Client: What surface of the target does this antibody Fv cover?

Consultant: A mostly helical face of a bacterial acyl carrier protein, where acidic side chains and a lysine lie among hydrophobic patches. All structures and outcomes here are computed, with designs judged at the predicted interface, and none is measured.

Client: The target sequence is: MSEVLTLDVVMDGLVGIVRDIAGVDVEPGPERGELSFTDDLDIDSLSMVEVVVAAEDEFMVTVPDAQIPKLVTLGDAAAYIHGEIVRTAK

The starting design is: VH: QVQLQETGGGLVQPGGSMKISCVTSGFTSDRYYLSWVRQSPGKGLEWVAEILNYGDYSTTYYAPSVKGRFTVSRDDSQNMVYLQMNNLRAEDTGIYYCAQSSTDDGAMRYWGQGTTVTVSS VL: DIVLTQTPLTLPVSPGQRATISCRASQSLLLRDYNLLNWYQQKPGQPPKLLVHAASNLASGVPARFSGSGSGTDFTLTIHPVEPEDFATYYCQQTLSARLTFGGGTKLEIK

Folding the sequences together gives this model.
């Protein structure tokens, strides 16, 4: 079942987490990955930790502390998390 | 074993352009983080740019001193990462290193030997 | 951008003595449980070499005479005892921001 999770499914989960934490709705579409957590989604440093914890719980992955600053956009986070899901499924 | 080697440095006039390369080997996947770090003669280290590659998705980040002038790109079929440098200035002179950062701790564990870029009339 | 200030700029020591190098950050580098501060050694004509990551974790193959400490904004690299091969320049680096920065360097010199 792990290999059936797609990048789009991970993105959808992240959008849900952002809505729960910041109250910001993200429009569907191919450009969502370019949205910045701080600049576009009003997620500050403290809220970003909450986003990461929620994503770790939802997708059963671990995001190292050193990785968190590199998750600048939704696309960054989705790509990292999806890559972790694929790596650990094998 | 991860190994990195920079190539393509040399002399260029101010306002000119140059492309330098990082030849990579020993990467176990198409998922990697690679930075360009430069060092002017007698000076310290300055981070220049980074590519975060996740396979089909990648993103790049730049230091303010080079943003708009420098572009990082990749060709995974050739095991190459490039730094295209446009509108070069004298202060861009230095040794350019490529370095691979760990996804776990963010530390630059593997470094190339460097290539020298000299911007002088 | 996050500024890292290293002191001293030059540190003369004799082999066998203790060397202490300071790095001060313009803002806290603590994220959750880890300080995102690394230390590198650079000898003339060579690329930098990782010594310490996450403020206090020695990289593989680094001798135990090196240690890192500190948290938040104040960090220290300690070398005890100093060996002849340790005369080099040392840089701290922060990774709390996607725009990475290094300290200005501390040159460890023979006294």

Numbering is sequential along each chain. H: and L: mark the binder's heavy and light chains, and target residues have no prefix. Each step is compared with the reference, the best design so far. First, is H:R31S + L:R32Y a favourable change?

Consultant: No, it is predicted to be very unfavourable. In the reference, H:Arg31 in CDR-H1 forms a salt bridge with Glu84, and L:Arg32 in CDR-L1 pairs with Glu56 and Asp65. The variant has no reliable docked position, plausibly because neither replacement offers these acids a positive charge.

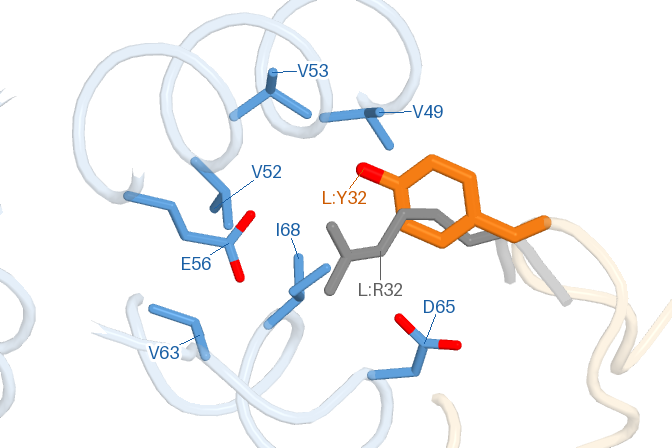
L:R32Y near Val49, Glu56 and Asp65, with the old side chain gray, the new one orange and target residues blue. Each close-up shows one of several predicted models, with close polar atoms joined by dashes; only those that persist from model to model count as bonds in the text.

Client: Estimate whether H:D105G + L:R32K improves, impairs or maintains binding.

Consultant: It likely impairs predicted binding severely. H:Asp105 in CDR-H3 only grazes Ala66, while L:Arg32 also hydrogen-bonds to the Val63 backbone. Again the complex cannot be placed with confidence. Lysine keeps the charge but lacks arginine's broad hydrogen-bonding head, though glycine could also loosen the heavy-chain loop.

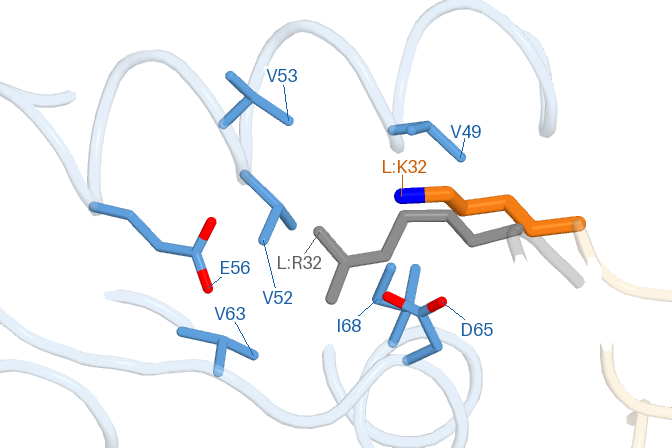
L:R32K near target Glu56, Val63 and Asp65.

Client: Does H:G106N + L:L36F hurt binding?

Consultant: No, it is predicted to help, and this becomes the reference. H:Gly106 in CDR-H3 hardly reaches Ala66, whereas asparagine rests against Lys70. L:Phe36 in CDR-L1 covers Asp65, Ala66 and Pro69 as leucine does, and L:Leu31 gains contact with Ser45 and Val49. Fuller packing may outweigh the heavy-chain hydrogen bonds lost to Gln67, Thr73 and Gly83.

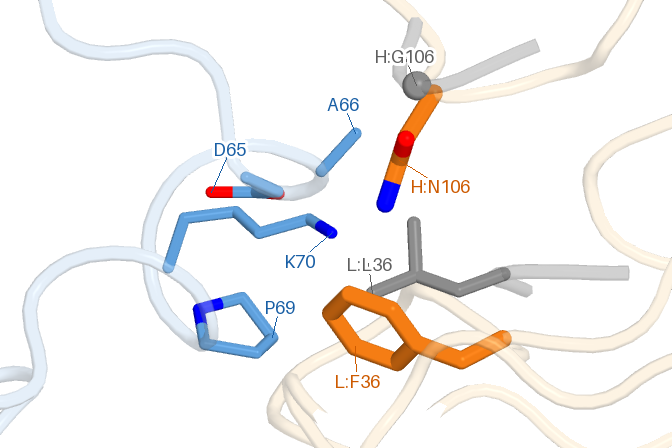
L:L36F and H:G106N near target Asp65, Ala66, Pro69 and Lys70.

Client: Identify the impact of H:T103E + H:D105S + L:R99L on binding strength.

Consultant: Predicted strength is about the same, so the reference stays. Position 103 in CDR-H3 goes from brushing Gln67 to a backbone hydrogen bond with it. H:Ser105 still skims Ala66, and neither residue at L:99 in CDR-L3 holds a lasting contact.

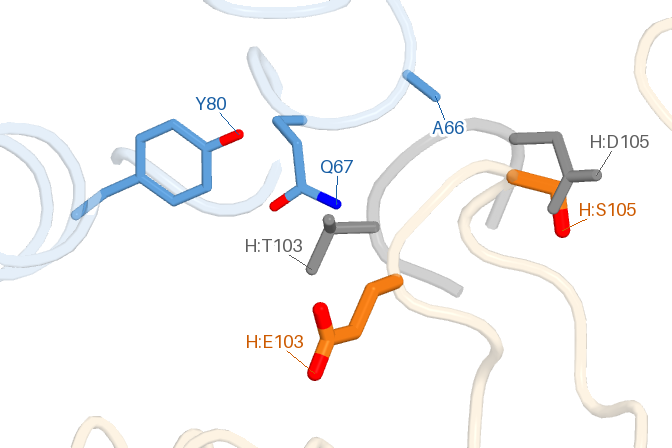
H:T103E and H:D105S near target Ala66, Gln67 and Tyr80.

Client: Is H:R31Y + H:T59Y + L:Y34N worse at binding than the reference?

Consultant: Yes, it is predicted to be worse, and it docks differently. H:Tyr31 trades the Glu84 salt bridge for Pro30 and Glu34. Position 59 in CDR-H2 leaves its hydrogen bond with Asp76 for His82 and Val86, and L:34 leaves Asp65 and Ala66 for Asp12. These contacts reflect the displaced binder and say little about each mutation.

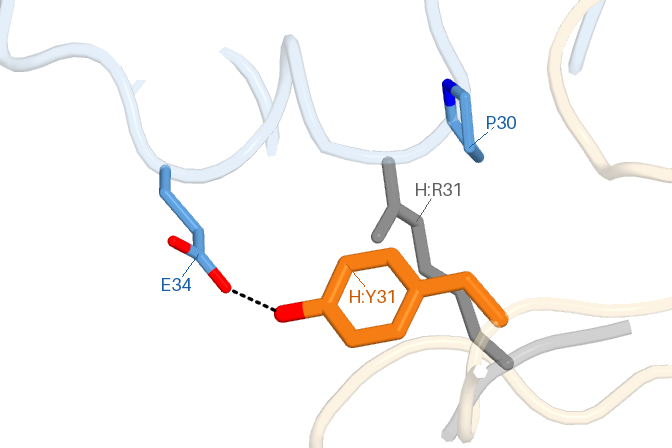
H:R31Y near target Pro30 and Glu34, with the old binder laid onto the new pose.

Client: How would H:Y33G + L:R32Y + L:F36I change the interaction?

Consultant: It would weaken it greatly, by prediction. H:Tyr33 in CDR-H1 hydrogen-bonds to Gln67 and leans on Lys70, which glycine cannot do. The Asp65 salt bridge and the ring over Pro69 go too. No trustworthy arrangement emerges, so the causes cannot be separated.

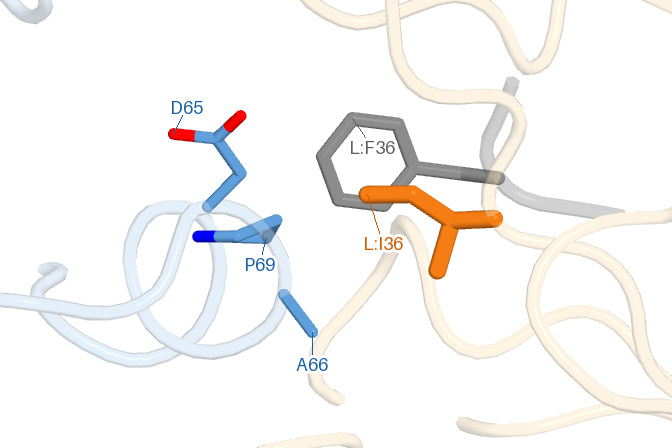
L:F36I near target Asp65, Ala66 and Pro69.

Client: Is H:T59R + H:T103I + L:Y34H a favourable change?

Consultant: No, the prediction is unfavourable. H:Arg59 turns a hydrogen bond with Asp76 into a salt bridge, H:Ile103 bonds to Gln67 through its backbone, and L:His34 hydrogen-bonds to Asp65 but no longer covers Ala66. These mostly look like gains, so the contacts do not explain the result.

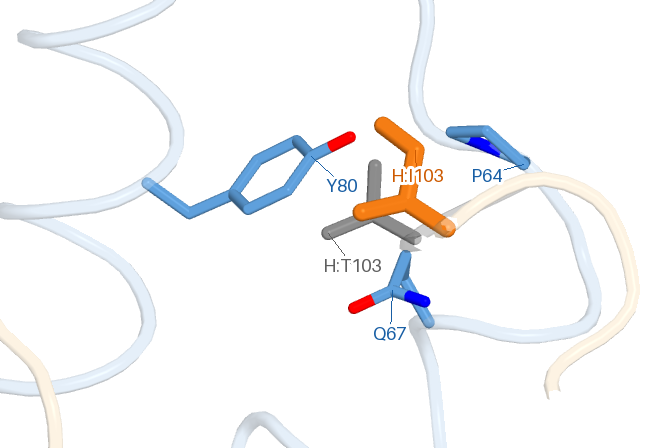
H:T103I near target Pro64, Gln67 and Tyr80.

Client: Estimate whether H:D30Y + H:Y57R + H:D104N improves, impairs or maintains binding.

Consultant: It likely impairs it in the model. H:Tyr30 newly reaches Gly83, and H:Asn104 remains peripheral. In CDR-H2, H:Tyr57 bonds to Asp76 and lies against Ala79, while arginine keeps those partners and adds others, including a salt bridge to Glu34. The cost of confining a flexible, charged side chain might offset that, but the cause is unclear.

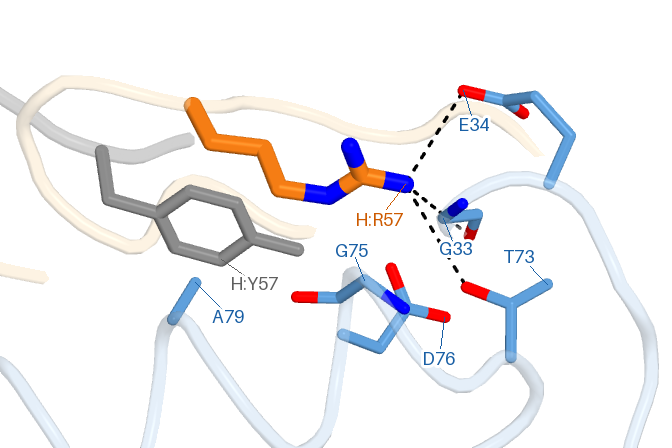
H:Y57R near target Glu34, Thr73, Asp76 and Ala79.

Client: Does H:R31S + H:T103I hurt binding?

Consultant: Yes, it is predicted to hurt. H:Ile103 gains contact with Tyr80, but H:Ser31 loses touch with the target. Losing the Glu84 salt bridge probably costs more than is gained by removing a positive charge near Arg87.

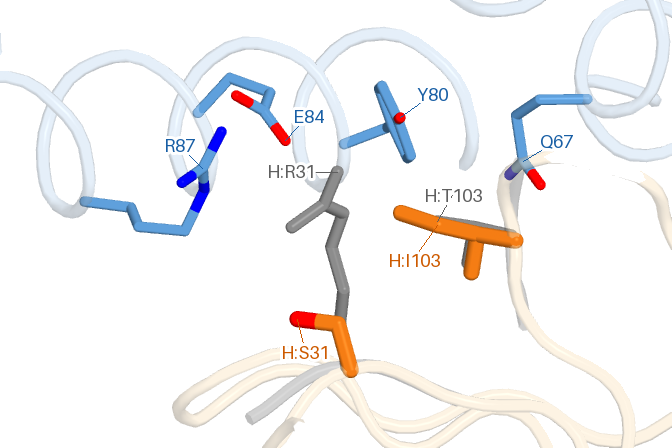
H:T103I and H:R31S near target Gln67, Tyr80, Glu84 and Arg87.

Client: Identify the impact of H:E50W + H:Y57H + L:A98V on binding strength.

Consultant: Predicted strength decreases, and the binder shifts. H:Glu50 in CDR-H2 pairs with Lys70, whereas tryptophan ends up against His82 and Val86. H:His57 lacks the Asp76 bond, and L:98 in CDR-L3 moves from near Pro69 and Val72 to Val4 and Thr6. Losing those polar anchors may release the original orientation.

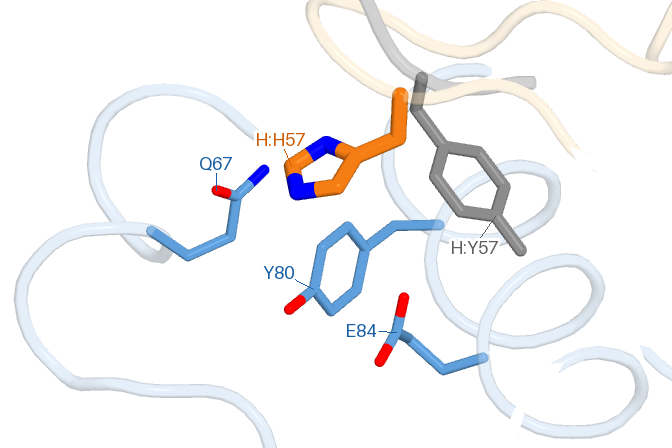
H:Y57H near target Gln67, Tyr80 and Glu84, with the old binder laid onto the new pose.

Client: Is H:D105S + L:Y34F + L:F36N worse at binding than the reference?

Consultant: Yes, it is predicted to be far worse. H:Ser105 and L:Phe34 keep their predecessors' contacts, but L:Asn36 gives up Asp65 and Ala66 and scarcely meets Pro69. A small polar side chain probably covers this patch poorly, making it the main suspect.

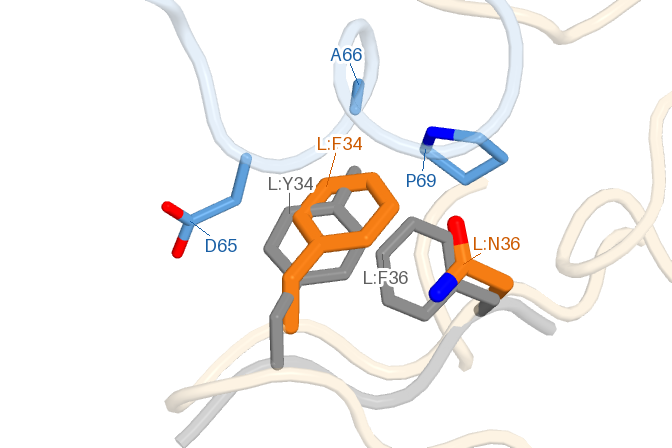
L:Y34F and L:F36N near target Asp65, Ala66 and Pro69.

Client: How would H:Y33Q + H:Y54R + H:T59Y change the interaction?

Consultant: It is expected to weaken it sharply. H:Gln33 keeps the hydrogen bond to Gln67 but loses the ring's packing against Gln67 and Lys70. H:Arg54 in CDR-H2 stays against Tyr80 and bonds to Gln67, while H:Tyr59 swaps its Asp76 bond for one to the Gly75 backbone. Hydrogen bonds may be poor substitutes for aromatic packing here.

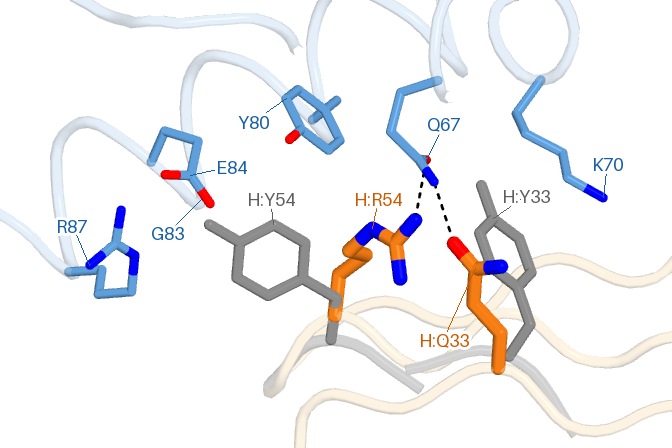
H:Y54R and H:Y33Q near target Gln67, Lys70 and Tyr80.

Client: Is H:Y54V + H:D105Y + L:L100F a favourable change?

Consultant: No, it is computed to be strongly unfavourable, with no dependable binding geometry. Valine removes the ring that meets Tyr80, while larger rings replace residues at the fringe of Ala66 and Lys70. Either lost packing or crowding could be responsible.

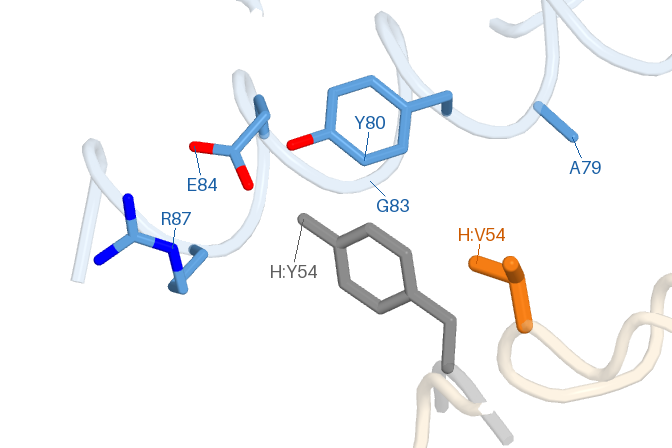
H:Y54V near target Ala79, Tyr80 and Glu84.

Client: Estimate whether H:Y54H + H:D105W + L:L31M improves, impairs or maintains binding.

Consultant: It likely impairs predicted binding. H:His54 keeps Tyr80 and adds a hydrogen bond to Glu84, H:Trp105 still only brushes Ala66, and L:Met31 keeps Val49 while exchanging Ser45 for Ile68. The contacts offer no clear reason for the decline.

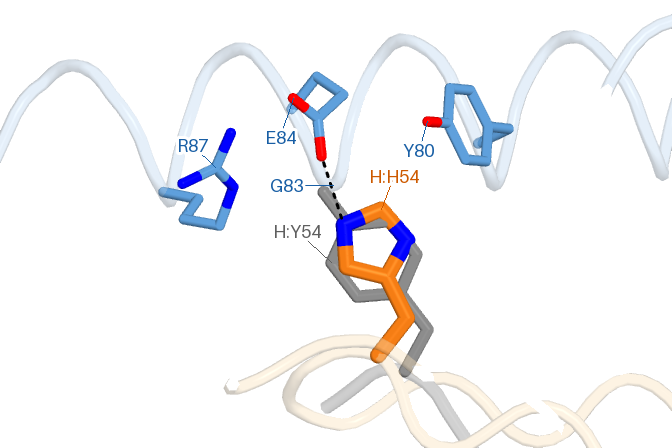
H:Y54H near target Tyr80, Gly83 and Glu84.

Client: Does H:T103E + H:D105S + H:R109Q hurt binding?

Consultant: No, it is predicted to help, and it becomes the reference. H:Glu103 again gains the backbone bond to Gln67, H:Ser105 stays marginal, and H:Arg31 is no longer close to Arg87. The same pair is neutral with L:R99L, which suggests that H:R109Q or keeping L:Arg99 matters. Neither position has a persistent target contact, so the effect may be indirect.

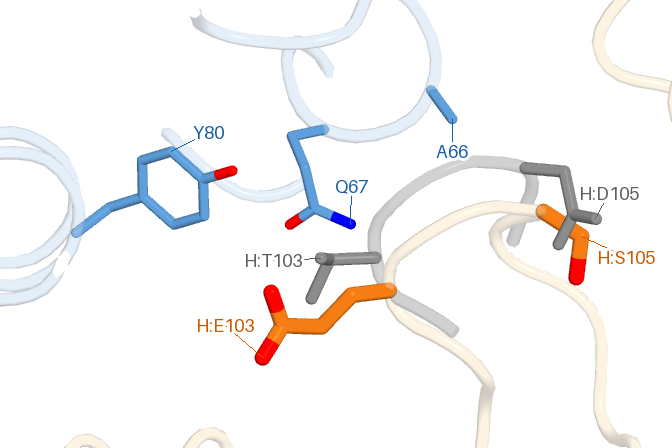
H:T103E and H:D105S near target Ala66, Gln67 and Tyr80.

Client: Identify the impact of H:E50R + H:S102V on binding strength.

Consultant: Predicted strength decreases steeply. H:Arg50 loses the Lys70 salt bridge and merely grazes Val72, while H:Val102 in CDR-H3 adds only a faint touch on Lys70. The bond from H:Tyr61 to Asp76 also disappears. Reversing the charge beside a lysine is the likely problem.

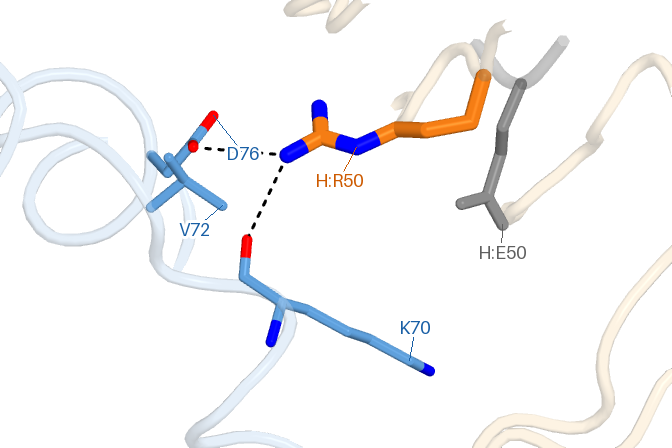
H:E50R near target Lys70, Val72 and Asp76.

Client: Is H:E50D + H:N106E worse at binding than the reference?

Consultant: Yes, it is predicted to be much worse. H:Asp50 keeps the charge but loses Lys70, presumably being too short. H:Asn106 now sits against Ala66 and bonds to its backbone, whereas glutamate makes only glancing contact with Ala66 and Lys70 and supplies no replacement salt bridge.

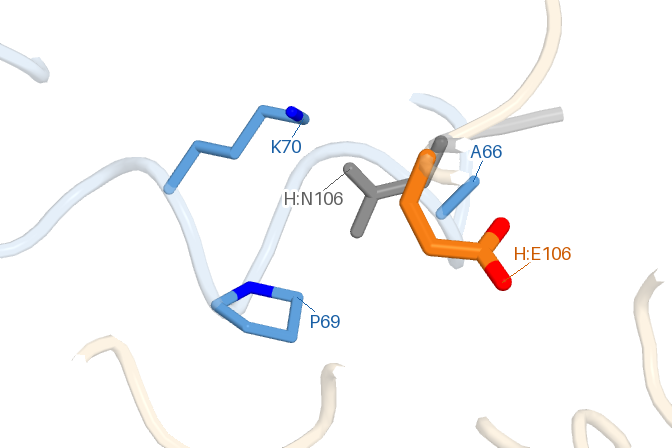
H:N106E near target Ala66, Pro69 and Lys70.

Client: How would H:E103I + H:N106T + L:L96F change the interaction?

Consultant: It would strengthen it, by prediction, giving a new reference. H:Ile103 keeps the backbone bond to Gln67, which needs no particular side chain. H:Thr106 gives up the Ala66 hydrogen bond but nestles against Ala66, Gln67 and Lys70, and L:Phe96 in CDR-L3 lightly touches Ser45 as well as Pro69. H:Tyr57 takes over from H:Thr59 in bonding to Asp76. The compact threonine may fit better, though no mutation is isolated.

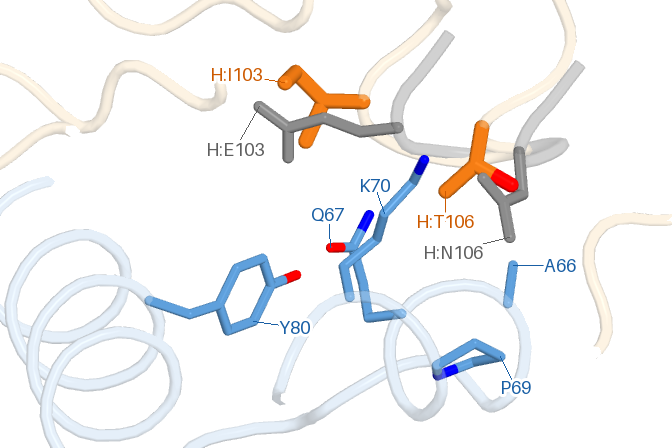
H:N106T and H:E103I near target Ala66, Gln67, Lys70 and Tyr80.

Client: Which design is best overall?

Consultant: That one, with a confidently modelled interface and far better predicted binding than the start. It carries H:T103I + H:D105S + H:G106T + H:R109Q + L:L36F + L:L96F.

Its sequence is: VH: QVQLQETGGGLVQPGGSMKISCVTSGFTSDRYYLSWVRQSPGKGLEWVAEILNYGDYSTTYYAPSVKGRFTVSRDDSQNMVYLQMNNLRAEDTGIYYCAQSSIDSTAMQYWGQGTTVTVSS VL: DIVLTQTPLTLPVSPGQRATISCRASQSLLLRDYNFLNWYQQKPGQPPKLLVHAASNLASGVPARFSGSGSGTDFTLTIHPVEPEDFATYYCQQTFSARLTFGGGTKLEIK

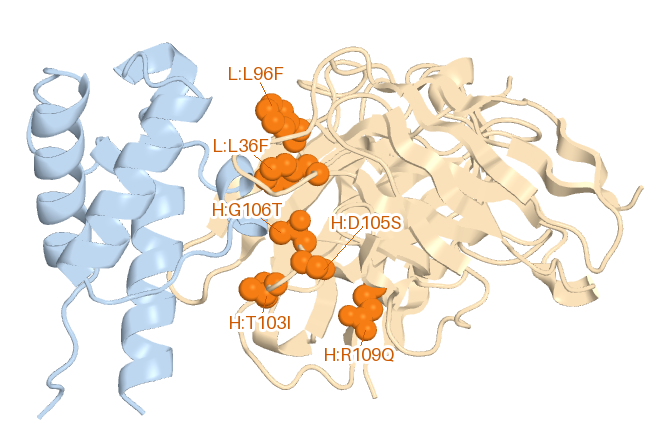
The final complex, with the target pale blue, the binder pale orange and side chains that differ from the start as orange spheres.

Client: What does this target want from a binder?

Consultant: The predictions favour charged anchors of the proper length: H:Arg31 for Glu84, L:Arg32 for Asp65 and H:Glu50 for Lys70. Around them they favour aromatic rings, with H:Tyr33 against Gln67 and Lys70, H:Tyr54 against Tyr80, H:Tyr57 and H:Tyr61 bonding to Asp76, and L:Tyr34 and L:Phe36 covering Asp65 to Pro69. A compact, uncharged residue suits H:106, while H:103 bonds through its backbone and accepts quite different side chains.

Because the mutations come in groups, each position's role is an inference. Still, the predictions argue against removing, shortening or reversing the anchors, placing a small polar residue at L:36, adding bulk at H:105, or trading tyrosines for extra polar contacts.